# Mutating a minibinder against a Rhizobium regulator

The target is a putative helix-turn-helix transcriptional regulator from Rhizobium, possibly just one domain of it. Its binding site is largely helical, with aromatic and aliphatic side chains, several arginines and adjoining loops.

Target sequence: MRSFGLCEERGRGLDKSLIEIEAQHLPAPDFISSENSMRVVLFAPKSFAQMSKAEKLRACFFHCVLRWFTHDYMSNATLRERFSLPPEEYQAVSAIIAESIKFDRIAPADPDQGRRNARYVPYWAA

Starting binder, 72 residues: SESPEERRRRKERERKELDKILIILAARVIRLEGRLAAGPSGPEAKAIDAEIDFTIAAFEKALPIYLELQKQ

Computed backbone of the complex, before any changes:
Amino acid sequence: MRSFGLCEERGRGLDKSLIEIEAQHLPAPDFISSENSMRVVLFAPKSFAQMSKAEKLRACFFHCVLRWFTHDYMSNATLRERFSLPPEEYQAVSAIIAESIKFDRIAPADPDQGRRNARYVPYWAA
Amino acid sequence: SESPEERRRRKERERKELDKILIILAARVIRLEGRLAAGPSGPEAKAIDAEIDFTIAAFEKALPIYLELQKQ
Repeated sequence: MRSFGLCEERGRGLDKSLIEIEAQHLPAPDFISSENSMRVVLFAPKSFAQMSKAEKLRACFFHCVLRWFTHDYMSNATLRERFSLPPEEYQAVSAIIAESIKFDRIAPADPDQGRRNARYVPYWAA
Repeated sequence: SESPEERRRRKERERKELDKILIILAARVIRLEGRLAAGPSGPEAKAIDAEIDFTIAAFEKALPIYLELQKQ
């Protein structure tokens, strides 16, 4: 049996065999049992300062995607919390959002929304 | 042969399953990014980067299937 072929493995949607193959390649989650340790691993302030622009855009996209699939929206505030940044870093987070929109990765949930309460969705959801 | 109603139910089940898979993959990318940000050694960082790339590839394979089901 060959590894994944996009067309050959999609005949009946995403079935158990595709899920099992992807799960075999996923390492065990790197969860730390303490709440504080998990927050540091996922949202450490050190990681934002050391992240490249590409890494910031990727993090923004997958944060937005996760919120969408869990029936919520991304906002400046939720993304700022994801990066473990204080409220005064609003402009740094807004710059990441603007660039993610420029690269067509996310979009405003409503094209007529105001800036103060803006919500964002993945590109396919606008 | 599948009736139109049976087809709609099957596609709904498939969409819900892909929904769960996409959530798992997105959450995994986020967790791996947190591990990478913790400053692992060079070999460990490379391994984490490879797992991020693999997880994103899986997400990118599943996403078009999900979007196609959404159109129906």

All structures and binding effects here are computed, and however reasonable they look, none has been measured. Each step mutates the baseline, the best design so far, which is initially the starting binder.

## Step 1: Arg28Pro + Lys61Ser

Problem: How does the binder fare with Arg28Pro in helix 1 and Lys61Ser in helix 2?

Solution: It ranks far lower, with no reliable pose. In the baseline, Arg28 rests on target Leu26 and Lys61 on target Phe4. Proline may disrupt the helix, but the mutations are not tested separately.

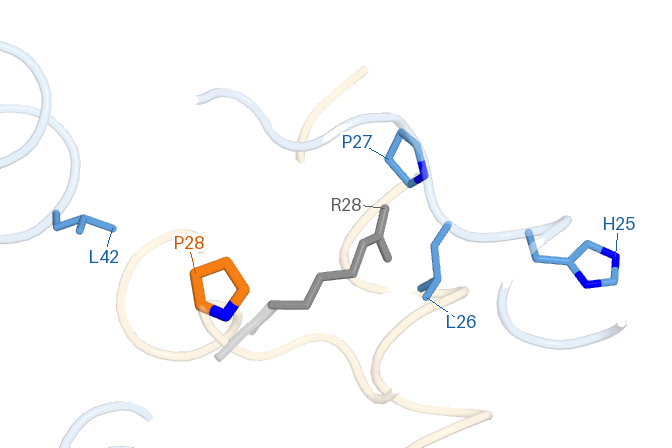
Arg28Pro overlaid on the earlier pose near target His25, Leu26, Pro27 and Leu42, with the old side chain gray, the new orange and target residues blue. Throughout, dashed lines are the polar contacts of just the one model drawn; some don't hold up in repeat predictions, and the text doesn't count them.

## Step 2: Leu36Lys + Ile52Ala

Problem: What follows from Leu36Lys in helix 1 and Ile52Ala in helix 2?

Solution: The pair comes out far behind in the prediction, and its placement is uncertain. Baseline Leu36 only grazes target Glu55, while Ile52 lies against target Arg58. Alanine may be too short to cover that arginine, though the lysine could also be responsible.

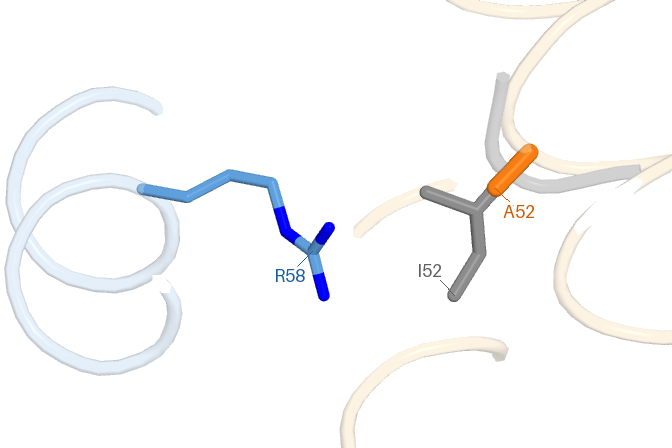
Ile52Ala overlaid on the earlier pose beside target Arg58.

## Step 3: Gln70Arg

Problem: Does Gln70Arg, near the end of helix 2, help?

Solution: It is expected to hurt. Glutamine brushes target Trp124, and arginine only brushes that ring and target Trp68. The binder shifts: Ala37 gains contact with target Lys46 and Glu33 with target Arg58, while Leu18 leaves target Leu14 and Glu33 leaves target Ala59. This exchange offers no clear explanation.

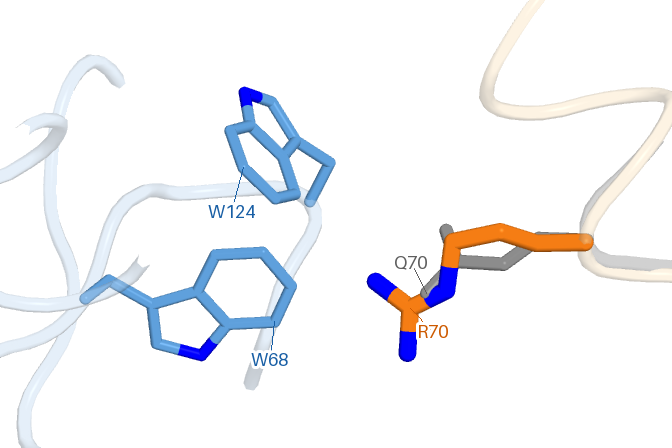
Gln70Arg near target Trp68 and Trp124, with the old binder overlaid on the new pose.

## Step 4: Ala58Ile

Problem: What does Ala58Ile do in helix 2?

Solution: It ranks higher and becomes the baseline. Alanine has no consistent partner, whereas isoleucine reaches target Glu22 and Leu26, plausibly burying more nonpolar surface. The pose adjusts, bringing binder Ala62 against target Ile19 and binder Ile21 against target Glu20. The gain comes despite binder Leu18 leaving target Leu14 and binder Glu17 nearing the like-charged target Glu20.

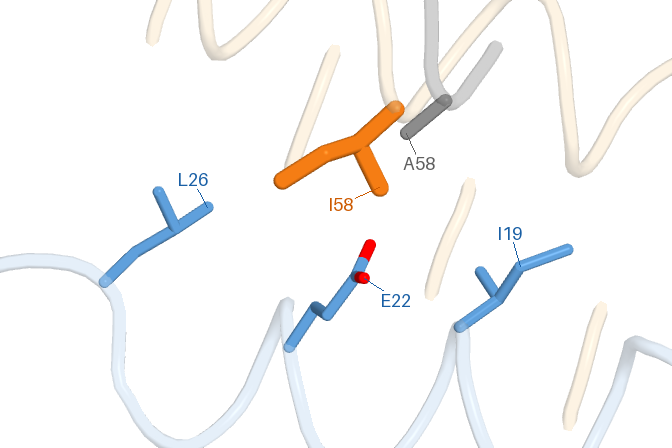
Ala58Ile with target Ile19, Glu22 and Leu26.

## Step 5: Ala37Tyr + Ile52Trp

Problem: What happens with Ala37Tyr in helix 1 and Ile52Trp in helix 2?

Solution: Together they are predicted to be very harmful, leaving no dependable pose. Baseline Ala37 forms a backbone-to-backbone hydrogen bond with target Lys46, and Ile52 meets target Arg58. Either large ring might crowd these close contacts.

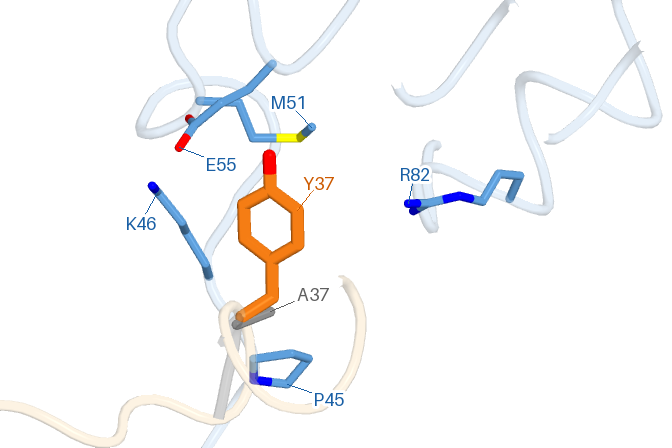
Ala37Tyr overlaid on the earlier pose near target Pro45, Lys46, Met51, Glu55 and Arg82.

## Step 6: Ile21Tyr + Ile56Asp

Problem: How do Ile21Tyr in helix 1 and Ile56Asp in helix 2 compare with the baseline?

Solution: They rank far lower, and the model cannot settle on a placement. Ile21 touches target Glu20 in the baseline, and Ile56 nestles against target Arg58 and Phe62. Burying a charge beside phenylalanine is probably costly, although tyrosine's share is unknown.

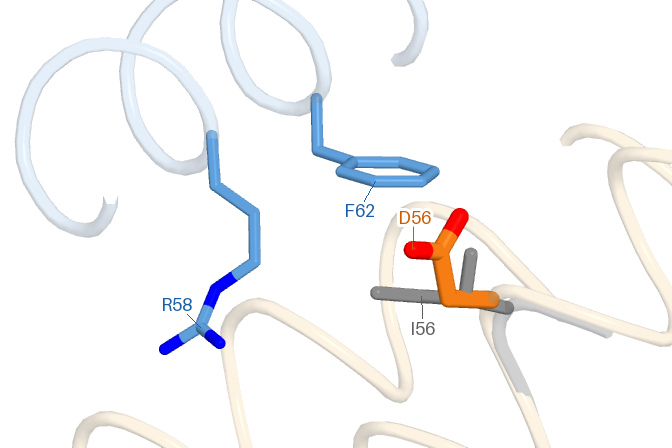
Ile56Asp overlaid on the earlier pose beside target Arg58 and Phe62.

## Step 7: Leu22Ile

Problem: What is the effect of Leu22Ile in helix 1?

Solution: This variant falls far behind in the prediction. Both isomers lie against target Phe69, so the contacts do not explain it. Isoleucine branches closer to the backbone, which may suit the helix or the ring less well.

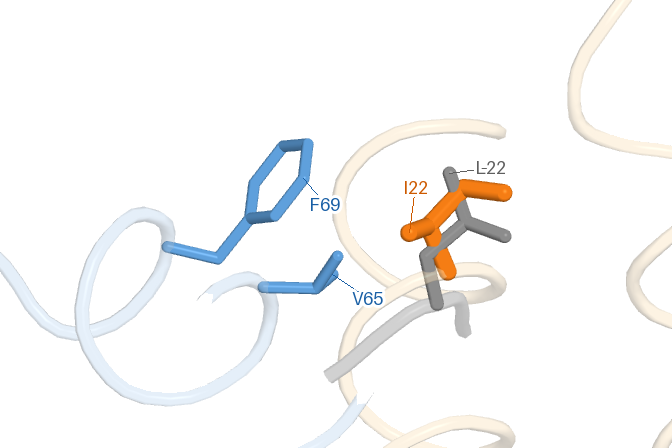
Leu22Ile with target Val65 and Phe69.

## Step 8: Glu33Tyr

Problem: Where does Glu33Tyr, in helix 1, rank?

Solution: It ranks far lower and has no trustworthy pose. Glutamate forms salt bridges with target Arg58 and Arg82 and sits against target Ala59. Tyrosine removes the negative charge that this pocket probably needs, and adds bulk.

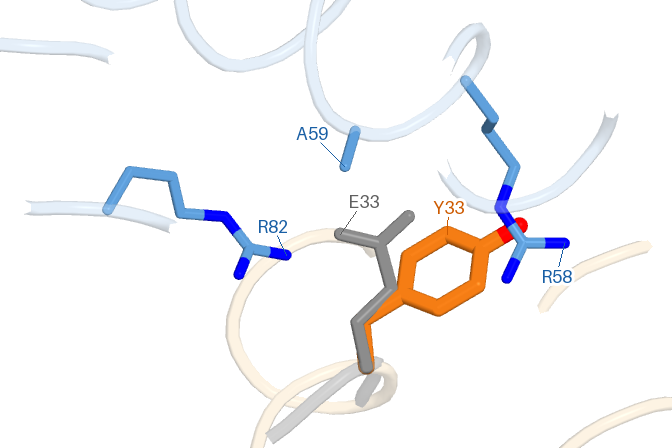
Glu33Tyr overlaid on the earlier pose near target Arg58, Ala59 and Arg82.

## Step 9: Glu33Gln

Problem: What about Glu33Gln at the same position?

Solution: It too is expected to hurt greatly. The salt bridges give way to glancing contact with target Glu55, Arg58, Ala59 and Arg82, and the shifted binder's Ala27 leaves target Leu66. Glutamine is nearly glutamate's size, so charge is the likely requirement.

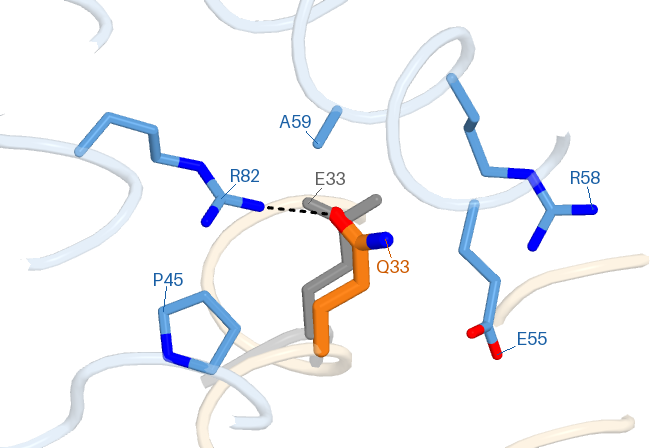
Glu33Gln with target Pro45, Glu55, Arg58, Ala59 and Arg82.

## Step 10: Glu51Trp + Gln70Glu

Problem: What comes of Glu51Trp and Gln70Glu, both in helix 2?

Solution: The design ranks far lower. The pose moves, and tryptophan settles on target Leu26 and Pro27, where Glu51 had no lasting contact. Position 70 loses its light touch on target Trp68. These contacts do not account for the drop, but show that added packing need not improve a design.

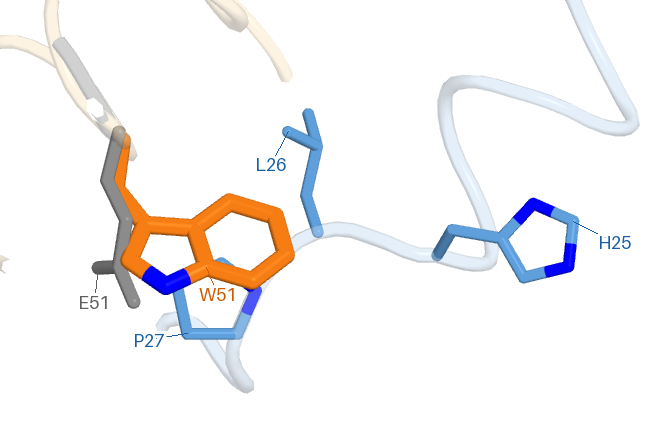
Glu51Trp with target His25, Leu26 and Pro27.

## Step 11: Leu22Ala

Problem: How does helix 1 respond to Leu22Ala?

Solution: The mutation is predicted to be very harmful, and no convincing pose emerges. Alanine favors helices but probably cannot cover target Phe69 as leucine does. Alongside Leu22Ile, this suggests that both reach and shape matter.

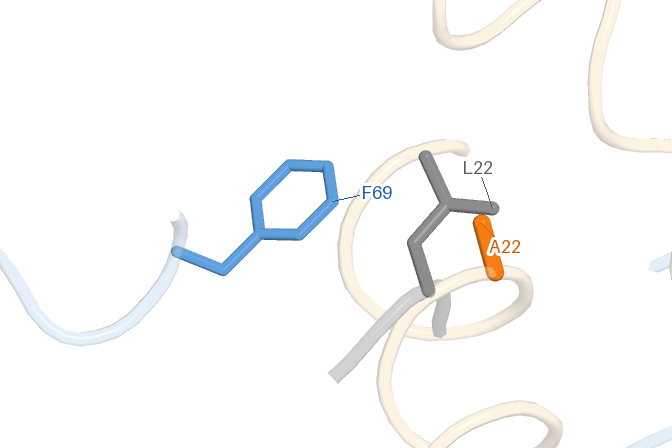
Leu22Ala overlaid on the earlier pose beside target Phe69.

## Step 12: Leu22Thr + Glu68Val

Problem: What results from Leu22Thr in helix 1 and Glu68Val in helix 2?

Solution: The variant comes out far behind in the prediction, with its position unresolved. Threonine is shorter and more polar than the leucine facing target Phe69, while Glu68 has no regular target partner. Earlier steps make position 22 the likelier cause, without clearing valine.

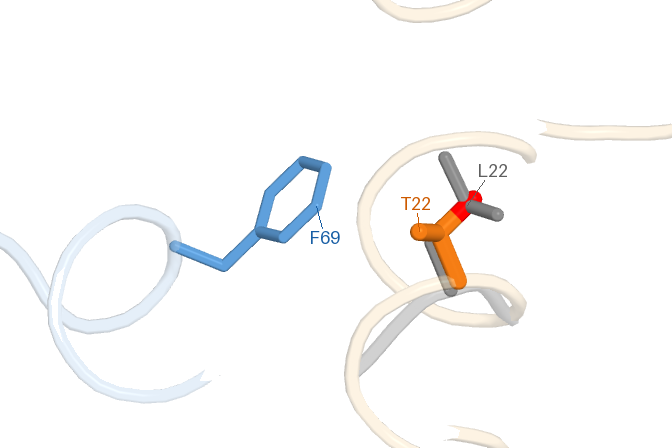
Leu22Thr overlaid on the earlier pose beside target Phe69.

## Step 13: Leu22Gln + Glu33Lys

Problem: How do Leu22Gln and Glu33Lys, both in helix 1, fare?

Solution: They rank far lower, without a credible pose. Glutamine puts a polar group where leucine meets target Phe69, and lysine puts a positive charge where glutamate pairs with target Arg58 and Arg82. Either could suffice.

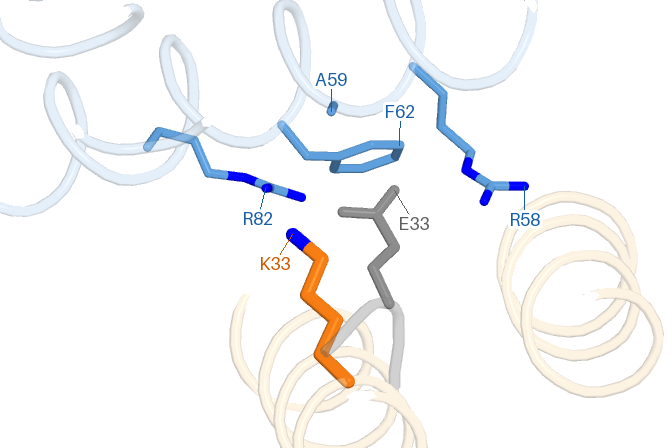
Glu33Lys overlaid on the earlier pose near target Arg58, Ala59, Phe62 and Arg82.

## Step 14: Leu63Ile

Problem: What does Leu63Ile change in helix 2?

Solution: It is predicted to be harmful. Isoleucine keeps leucine's contact with target Trp124, but the binder moves, separating its Asp19 from target Phe69 and its Ala27 from target Leu66. These losses may outweigh relief of the repulsion between binder Glu17 and target Glu20.

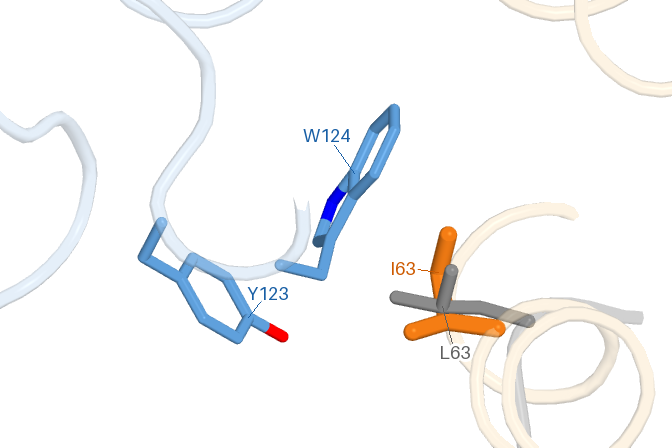
Leu63Ile with target Tyr123 and Trp124.

## Step 15: Ile52Gln

Problem: What is the outcome of Ile52Gln in helix 2?

Solution: It ranks far lower, and the pose becomes unreliable. Isoleucine's contact with target Arg58 probably relies on a nonpolar fit that glutamine cannot supply. The paired alanine and tryptophan variants are consistent with a need for both hydrophobicity and moderate size.

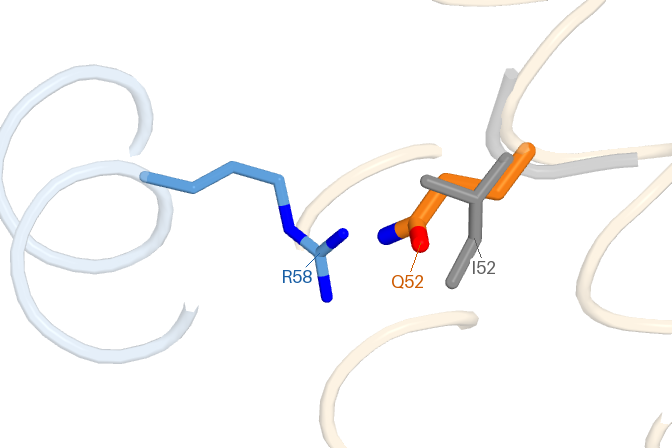
Ile52Gln overlaid on the earlier pose beside target Arg58.

## Step 16: Lys20Arg + Ile24Thr

Problem: What do Lys20Arg and Ile24Thr do in helix 1?

Solution: The pair comes out ahead in the prediction and becomes the baseline. Neither residue at position 20 holds a target contact, nor does Ile24, while Thr24 skims target Pro27, Ala28 and Pro29. As the pose shifts, binder Ile65 meets target Leu14 and binder Ile21 leaves target Glu20. Repositioning may explain the gain, but neither mutation can be credited alone.

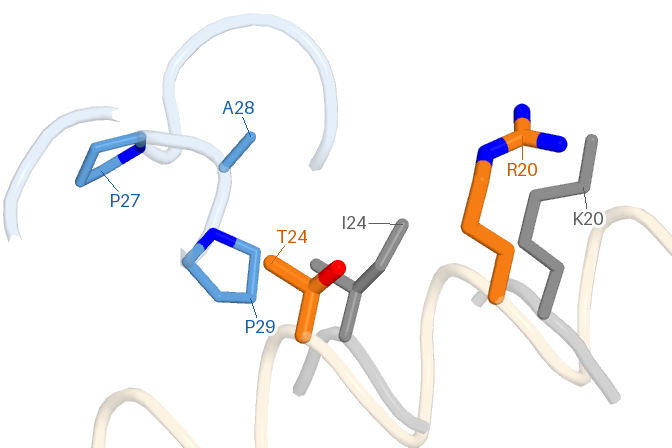
Ile24Thr and Lys20Arg, with target Pro27, Ala28 and Pro29.

## The resulting design

The best design carries Lys20Arg + Ile24Thr + Ala58Ile. It ranks far higher than the start, and its interface is predicted with confidence.

Final sequence: SESPEERRRRKERERKELDRILITLAARVIRLEGRLAAGPSGPEAKAIDAEIDFTIAIFEKALPIYLELQKQ

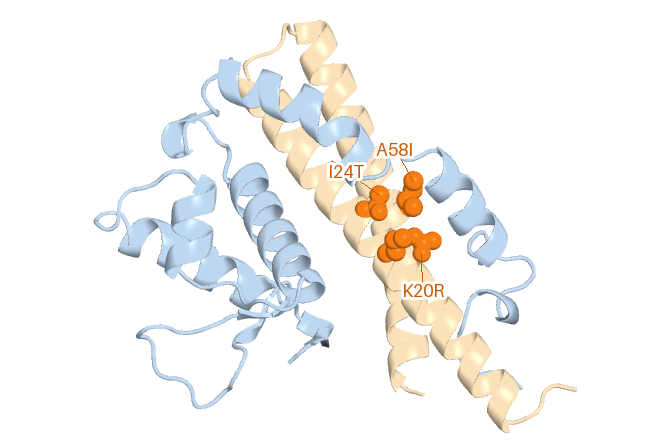
The final complex, with the target pale blue, the binder pale orange and side chains that differ from the start as orange spheres.

## What this target wants

The predictions favor a negative charge at binder position 33, facing target Arg58 and Arg82, within a largely hydrophobic interface. They prefer leucine at 22 against target Phe69, leucine at 63 against target Trp124, and isoleucine at 52 against target Arg58. Nonpolar Ile56 beside target Phe62 and small Ala37 beside target Lys46 also look worth keeping, though both are tested only in pairs.

Other modelled contacts go untested. Binder Val29, Ile30 and Phe59 gather around target Phe62; binder Asp19, Ile23 and Tyr66 meet target Phe69; binder Leu67 meets target Trp124; and binder Glu60 forms a salt bridge with target Arg105.

The gains come from positions that initially lack steady contacts: isoleucine at 58, although its packing is not among the final contacts, and Arg20 with Thr24. The predictions argue against removing the charge at 33, making the hydrophobic contacts polar, placing arginine at 70, or treating leucine and isoleucine as interchangeable.